# Designing a minibinder for transcription factor E

The target is transcription factor E from a Thermoprotei archaeon.

Target sequence: MNALRRKLLLEYASDISGPLAAKVLAVIIERGEATDEEIASILKVDNPNEVRKILIKLHEADILTYRRERDENIGWYTYYWRLKDENIVNVLTRRIKAVIRVLERKMSYEQNNNFYVCLQCLRRFTIEEAYDLDFTCPECGAILFEDNNEELINVLSMLIKNIKIKLKSISQTPIPAQ

Starting binder sequence: NPEKSKEILRKIAKALSGDGDDEEGADLNPLLEPIFEENPPDMNKILRLLAKSLLSDSSKESKEVFKEVKEYVKEDR

Modelled complex:
């Protein structure tokens, strides 16, 4: 698995179901497949139900799938969890595109407004809001000053550019080592 | 210092994500942290500028995150 894909997927798992979820997923990635009891044993988690709840959440997020086998000794089904490999690029792509869209919306908001700031409270207002306040901070009474947001726009643009590069990298097959 | 900068970025990203975005996967934290893993030379400036976008929201959470960033970023240029 691509190192960037692995890192982003583990971080996403943690966002879904906490730090233990990233560890659960890491075990599955390393082993190829595992049962909840095997994962709980490896991670030294006393109750496999805690692991099982995480596996279900990761399944609902299209990160994991499973196969099941009838246990010949006890007649019950055992579930073997694995990555849903066919969907991982799509999951990460959708997540990255959503982040890009949020940042682009923030950048557009900054580009399409003039801002005023209270130098005491550091709260920002659009020119329309500042006008309604008679250019006076409602919290402390200080006069509002025009706020140059050019550097903020440049930072947002740089972040969007860098994230778009990571998006392209997620889709690519790793380059063979020479 | 790099570990503290990453913690501050997580707080900023969480505040930005909760800033009224209803789109799926809008949590910025996981994608922003790896971008800064090599400690960009202007990290404190970047953190201050990103936190500035929170000041348009009068929520208590956004103000608390900005105050934390301001206190963290007191390094002379």
């Amino acid at each position: 698995m691509n190192a960037l894909r692995r890192k982003l997927l583990l971080e996403y798992a943690s966002d879904i179901s906490g730090p233990l979820a990233a560890k659960v997923l890491a075990v599955i990635i390393e082993r190829g497949e595992a049962t909840d009891e095997e994962i709980a044993s490896i991670l030294k988690v006393d109750n496999p139900n805690e692991v099982r709840k995480i596996l279900i959440k990761l399944h609902e997020a299209d990160i994991l799938t499973y196969r099941r086998e009838r246990d010949e000794n006890i007649g019950w089904y055992t579930y073997y969890w694995r990555l849903k490999d066919e969907n991982i690029v799509n999951v990460l792509t959708r997540r990255i595109k959503a982040v890009i869209r949020v940042l682009e919306r923030k950048m557009s908001y900054e580009q399409n407004n003039n801002f005023y700031v209270c130098l005491q409270c550091l709260r920002r207002f659009t020119i329309e809001e500042a006008y309604d306040l008679d250019f006076t901070c409602p919290e402390c009474g200080a006069i509002l000053f025009e706020d140059n947001n050019e550097e903020l726009i440049n930072v947002l643009s740089m972040l969007i550019k860098n994230i778009k590069i990571k998006l392209k990298s997620i889709s690519q097959t790793p380059i063979p080592a020479q | 210092n790099p570990e503290k900068s990453k913690e501050i970025l997580r707080k900023i990203a969480k505040a930005l994500s909760g800033d009224g975005d209803d789109e799926e996967g809008a949590d910025l934290n996981p994608l922003l942290e790896p971008i800064f893993e090599e400690n960009p030379p202007d990290m404190n400036k970047i953190l201050r500028l990103l936190a500035k976008s929170l000041l348009s929201d009068s929520s208590k959470e956004s103000k608390e995150v900005f105050k934390e960033v301001k206190e963290y970023v007191k390094e002379d240029r």

All structures and binding changes here are computed predictions, not measurements.

## Across the binder's helices

What do lysine in place of the binder's Leu16 and methionine in place of its Glu37 do to the interaction? They are predicted to loosen it, so the starting sequence remains the working design. Neither version can be placed reliably on the target, so contacts offer no explanation.

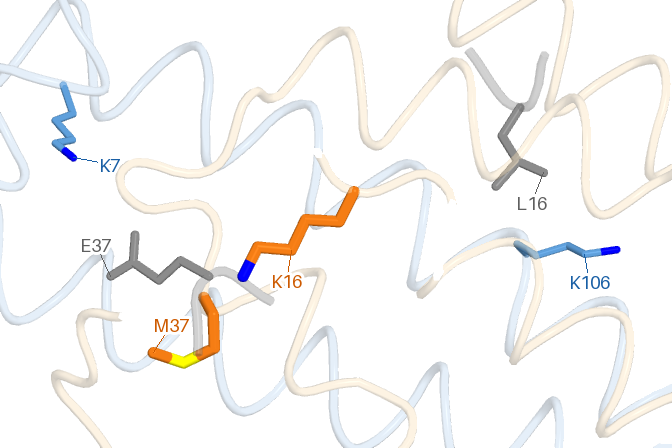
Lysine in place of Leu16 and methionine in place of Glu37, with old side chains gray, new ones orange, and target Lys7 and Lys106 blue. Here and below, any dashes link polar atoms that lie close in one sampled model; the text goes by what most predictions agree on, which may be fewer bonds.

Does alanine in place of Leu55 hurt binding? No, it is predicted to help, and it is kept. The binder now has a well-defined position, with Ala55 resting against target Arg124 and their backbones hydrogen-bonded. The smaller side chain may let helix 3 approach this target strand.

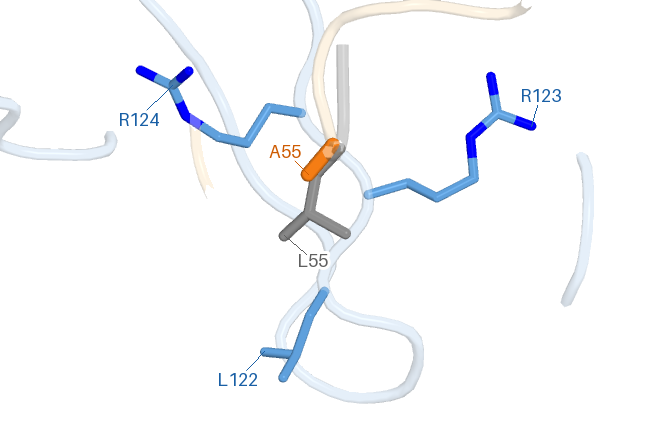
Alanine in place of Leu55, beside target Leu122, Arg123 and Arg124.

What happens with isoleucine in place of both Pro30 and Lys63? Predicted binding increases greatly, and both mutations are kept. Pro30 touched only target Glu11, whereas Ile30 also reaches Lys7 and Leu8 and probably suits a helix better. Ile63 makes no consistent contact here, but removes a positive charge near target Arg123. Either mutation could account for the gain.

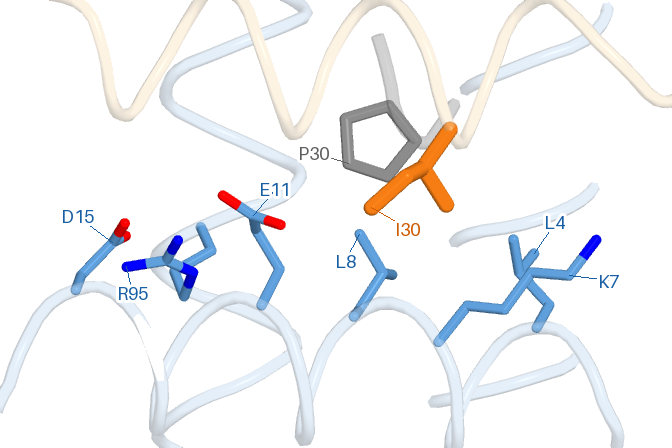
Isoleucine in place of Pro30, near target Lys7, Leu8 and Glu11.

With phenylalanine in place of Leu32 and arginine in place of Lys67, is the binder better, worse or equivalent? It is predicted to be far worse, and both are dropped. Position 32 trades target Leu159 for Leu103, while binder Glu23 and Glu24 lose contact with target Asp15 and Ala98, respectively. Position 67 has no lasting contact either way, making the bulky ring the likelier, though unproven, cause.

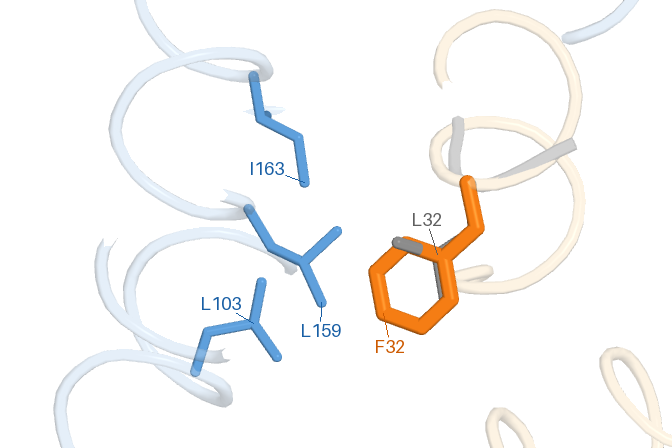
Phenylalanine in place of Leu32, with target Leu103, Leu159 and Ile163.

Is the variant with valine in place of Leu31 worse than the working design? No, their predicted binding is comparable, and Leu31 stays. Valine retains target Leu8 and Ile163 but no longer reaches Leu4, Ile96 or Val99. The contacts do not explain why this costs so little.

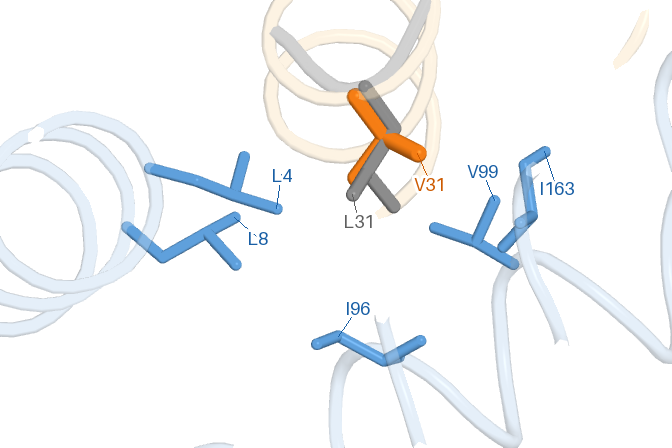
Valine in place of Leu31, among target Leu4, Leu8, Ile96, Val99 and Ile163.

## Around target Asp15 and Glu151

Do glutamine in place of Glu23 and alanine in place of Val69 hurt or help? They help predicted binding, and both join the working design. Gln23 still lies against target Asp15, plausibly without the repulsion between two acids. Position 69 has no stable target contact, but nearby binder Phe66 gains one with target Arg123, so the alanine may contribute too.

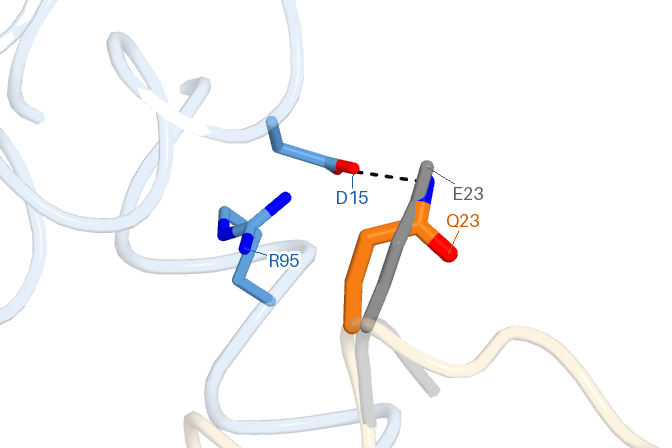
Glutamine in place of Glu23, near target Asp15 and Arg95.

What do asparagine in place of Leu49 and leucine in place of Ile63 do to the interaction? Nothing notable is predicted, and neither is kept. Asn49 preserves the contacts with target Glu151, Leu152 and Val155, adding a hydrogen bond to the Leu152 backbone. Losing the salt bridge from binder Lys45 to target Glu151 may offset that. Both residues at position 63 touch target Arg123.

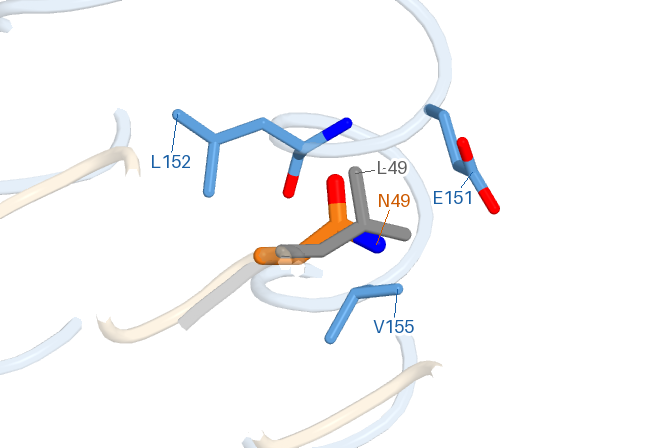
Asparagine in place of Leu49, beside target Glu151, Leu152 and Val155.

Does tyrosine in place of Gln23 hurt binding? Yes, predicted binding suffers, so Gln23 stays. Tyrosine keeps the contact with target Asp15 and adds Arg95. The ring may sit awkwardly among these charged residues, but the contacts alone do not explain the loss.

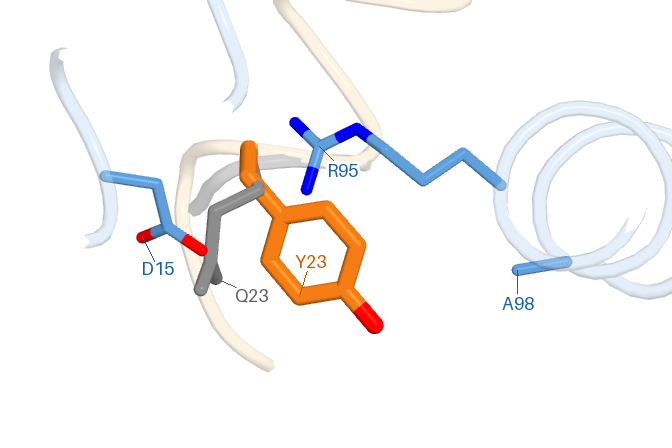
Tyrosine in place of Gln23, with target Asp15, Arg95 and Ala98.

What happens with glutamine in place of Leu49? Computed binding stays put, and Leu49 remains. Glutamine touches the same target residues, Glu151, Leu152 and Val155, and hydrogen-bonds to Glu151 and the Leu152 backbone. This site apparently accepts a polar side chain that preserves the packing.

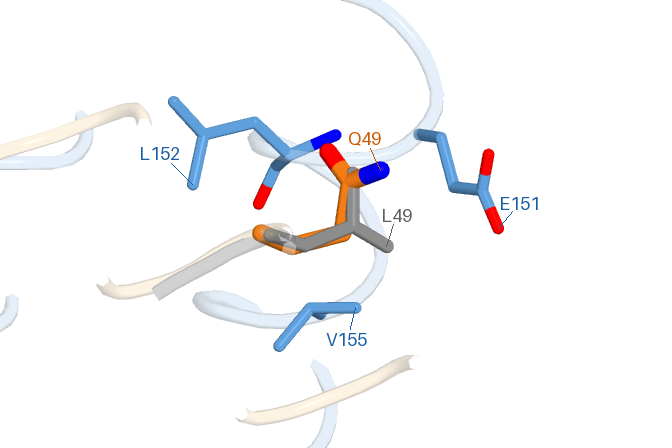
Glutamine in place of Leu49, facing target Glu151, Leu152 and Val155.

## The binder's loops and helices 3 and 4

Do methionine in place of Asn39 and glutamate in place of Lys60 make a better, worse or equivalent binder? The prediction is a far worse one, and both are discarded. Neither original residue consistently touches the target, yet the variant can no longer be placed reliably. An effect on the binder's fold or overall charge is possible, but the cause is unknown.

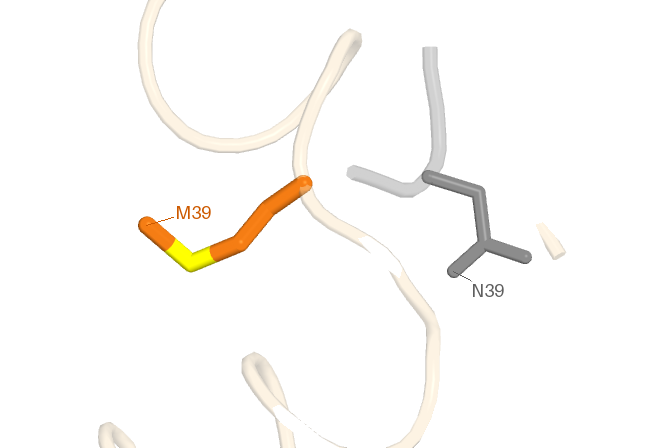
Methionine in place of Asn39, overlaid on the earlier design's pose, with no target residue near enough to draw.

Is the variant with glycine in place of Leu49 and leucine in place of Phe66 worse than the working design? Yes, it is predicted to be far worse, and neither is kept. Gly49 only grazes target Leu152 and loses Glu151 and Val155, while Leu66 keeps target Leu122 but loses Arg123. Binder Lys52 also loses its hydrogen bond to target Arg124. Reduced packing at either site could be responsible, as could glycine's tendency to destabilize helices.

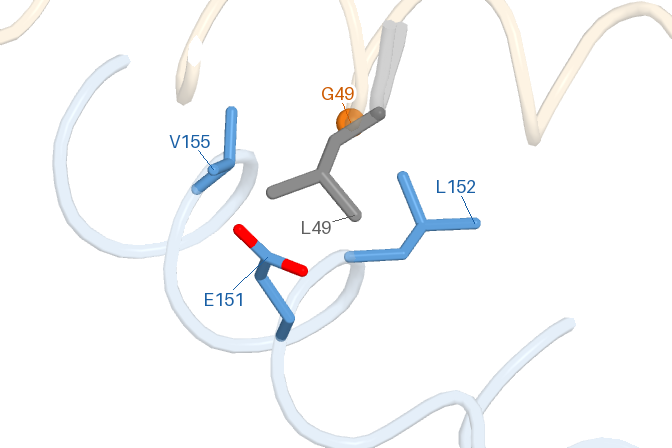
Glycine in place of Leu49, with target Glu151, Leu152 and Val155.

Do glutamine in place of Leu49 and histidine in place of Ser58 hurt or help? Neither, by prediction, so the working design stands. Gln49 again preserves leucine's packing. Ser58 had no regular partner, whereas His58 hydrogen-bonds to target Arg123 and Glu129 and touches Phe125. The cost of taking these polar groups out of water may cancel the benefit.

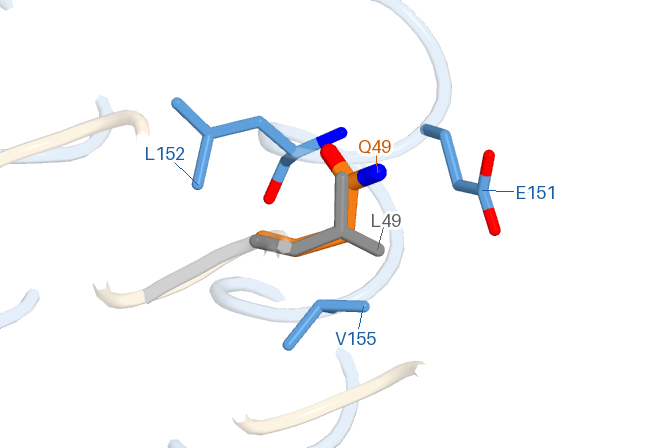
Glutamine in place of Leu49, near target Glu151, Leu152 and Val155.

## Along the target's helices

What does phenylalanine in place of Leu28 do to the interaction? It loosens the modelled interaction, and Leu28 stays. Both side chains meet target Val99 and Leu103, and binder Leu32 and Pro34 even gain contacts. No lost contact explains the result, though a rigid ring may fit here less comfortably than leucine.

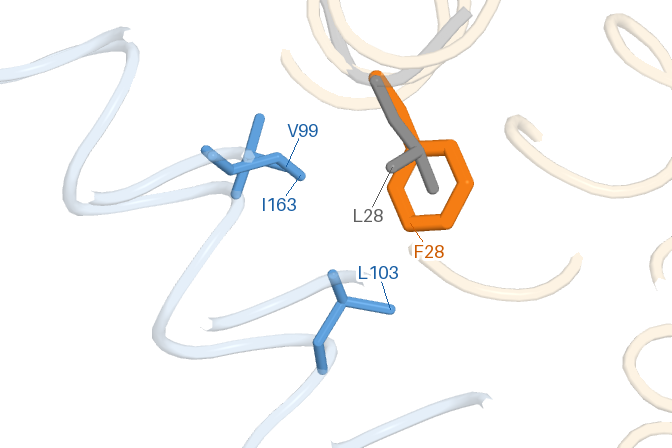
Phenylalanine in place of Leu28, among target Val99, Leu103 and Ile163.

Does arginine in place of Glu24 hurt binding? No, predicted binding is essentially unchanged, and Glu24 is retained. Both residues lie against target Ala98 and Val102, suggesting that this contact uses the side chain's carbon stem and depends little on charge.

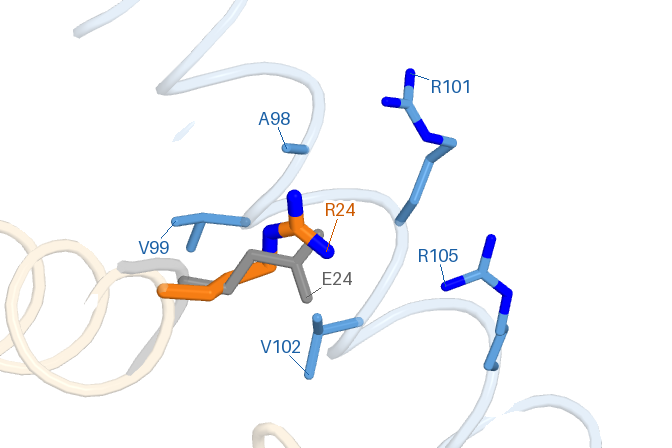
Arginine in place of Glu24, near target Ala98, Arg101, Val102 and Arg105.

What happens with methionine in place of Ile35 and tyrosine in place of Lys45? Expected binding holds level, and neither is carried forward. Met35 keeps target Asn162 and adds Leu159. Tyr45 exchanges the salt bridge to target Glu151 for a hydrogen bond and packing. The mutations in this step may each be neutral, or may cancel.

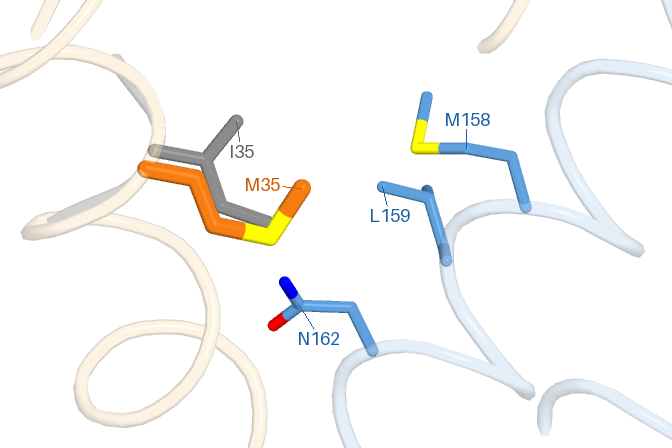
Methionine in place of Ile35, beside target Met158, Leu159 and Asn162.

With isoleucine in place of Leu50 and methionine in place of Phe66, is the binder better, worse or equivalent? It is computed to be far worse, and both are dropped. Ile50 keeps target Leu159 and adds Val155, but Met66 holds only target Leu122, losing Arg123. Binder Ala55 also loses its hydrogen bond to that arginine. Both steps that replace Phe66 thus lose contacts along this strand, which implicates the ring without isolating it.

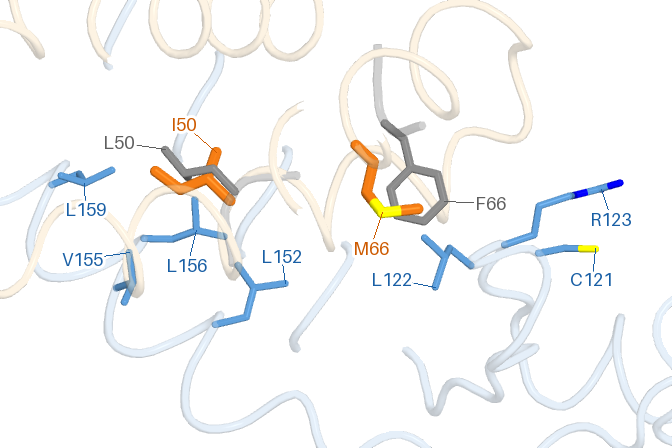
Isoleucine in place of Leu50 and methionine in place of Phe66, with target Leu122, Arg123, Val155 and Leu159.

Is the variant with methionine in place of Gln23 and isoleucine in place of Ala26 worse than the working design? Yes, its predicted binding is worse, and it is set aside. Position 23 moves from target Asp15 to Val99 and Val102, and position 26 from target Glu11 to Arg95 and Val99. Binder Asp27 and Leu31 lose target Leu8 and Leu4, respectively, suggesting that the new hydrophobic residues shift helix 2.

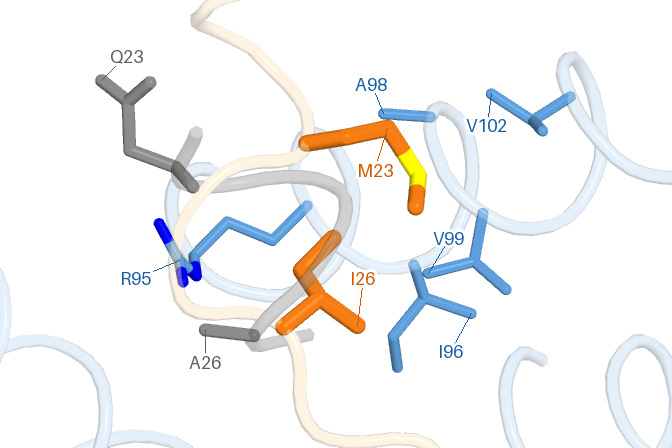
Methionine in place of Gln23 and isoleucine in place of Ala26, with the old binder overlaid on the new pose near target Arg95, Val99 and Val102.

## The whole interface

The best design is predicted to bind far better than the start. It carries glutamine in place of Glu23, isoleucine in place of Pro30 and Lys63, and alanine in place of Leu55 and Val69.

Final binder sequence: NPEKSKEILRKIAKALSGDGDDQEGADLNILLEPIFEENPPDMNKILRLLAKSLASDSSKESIEVFKEAKEYVKEDR

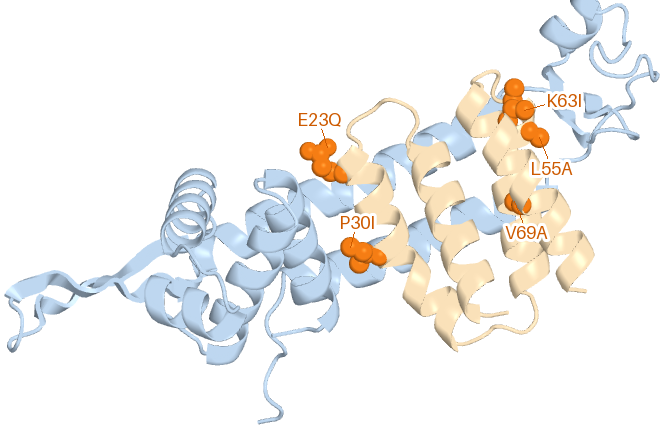
The final complex, with the target pale blue, the binder pale orange and side chains that differ from the start as orange spheres.

Against the target's helices, the predictions favor aliphatic side chains at binder positions 28, 30, 31, 32 and 50. Position 31 tolerates valine, and position 49 accepts leucine, asparagine or glutamine. Near target Asp15, they favor a neutral, polar glutamine at binder position 23, while position 24 takes either charge.

Along the target's strand from Leu122 to Arg124, they favor a small residue at binder position 55, where alanine gives the only gain traced to a single mutation. An uncharged residue at 63 and phenylalanine at 66 also appear preferable, though that evidence comes from paired mutations.

The predictions disfavor tyrosine at 23 and phenylalanine at 28. Paired mutations also argue, less firmly, against phenylalanine at 32, glycine at 49, larger hydrophobic residues at 23 and 26, and methionine at 39 with glutamate at 60, even though those last two positions make no regular target contact.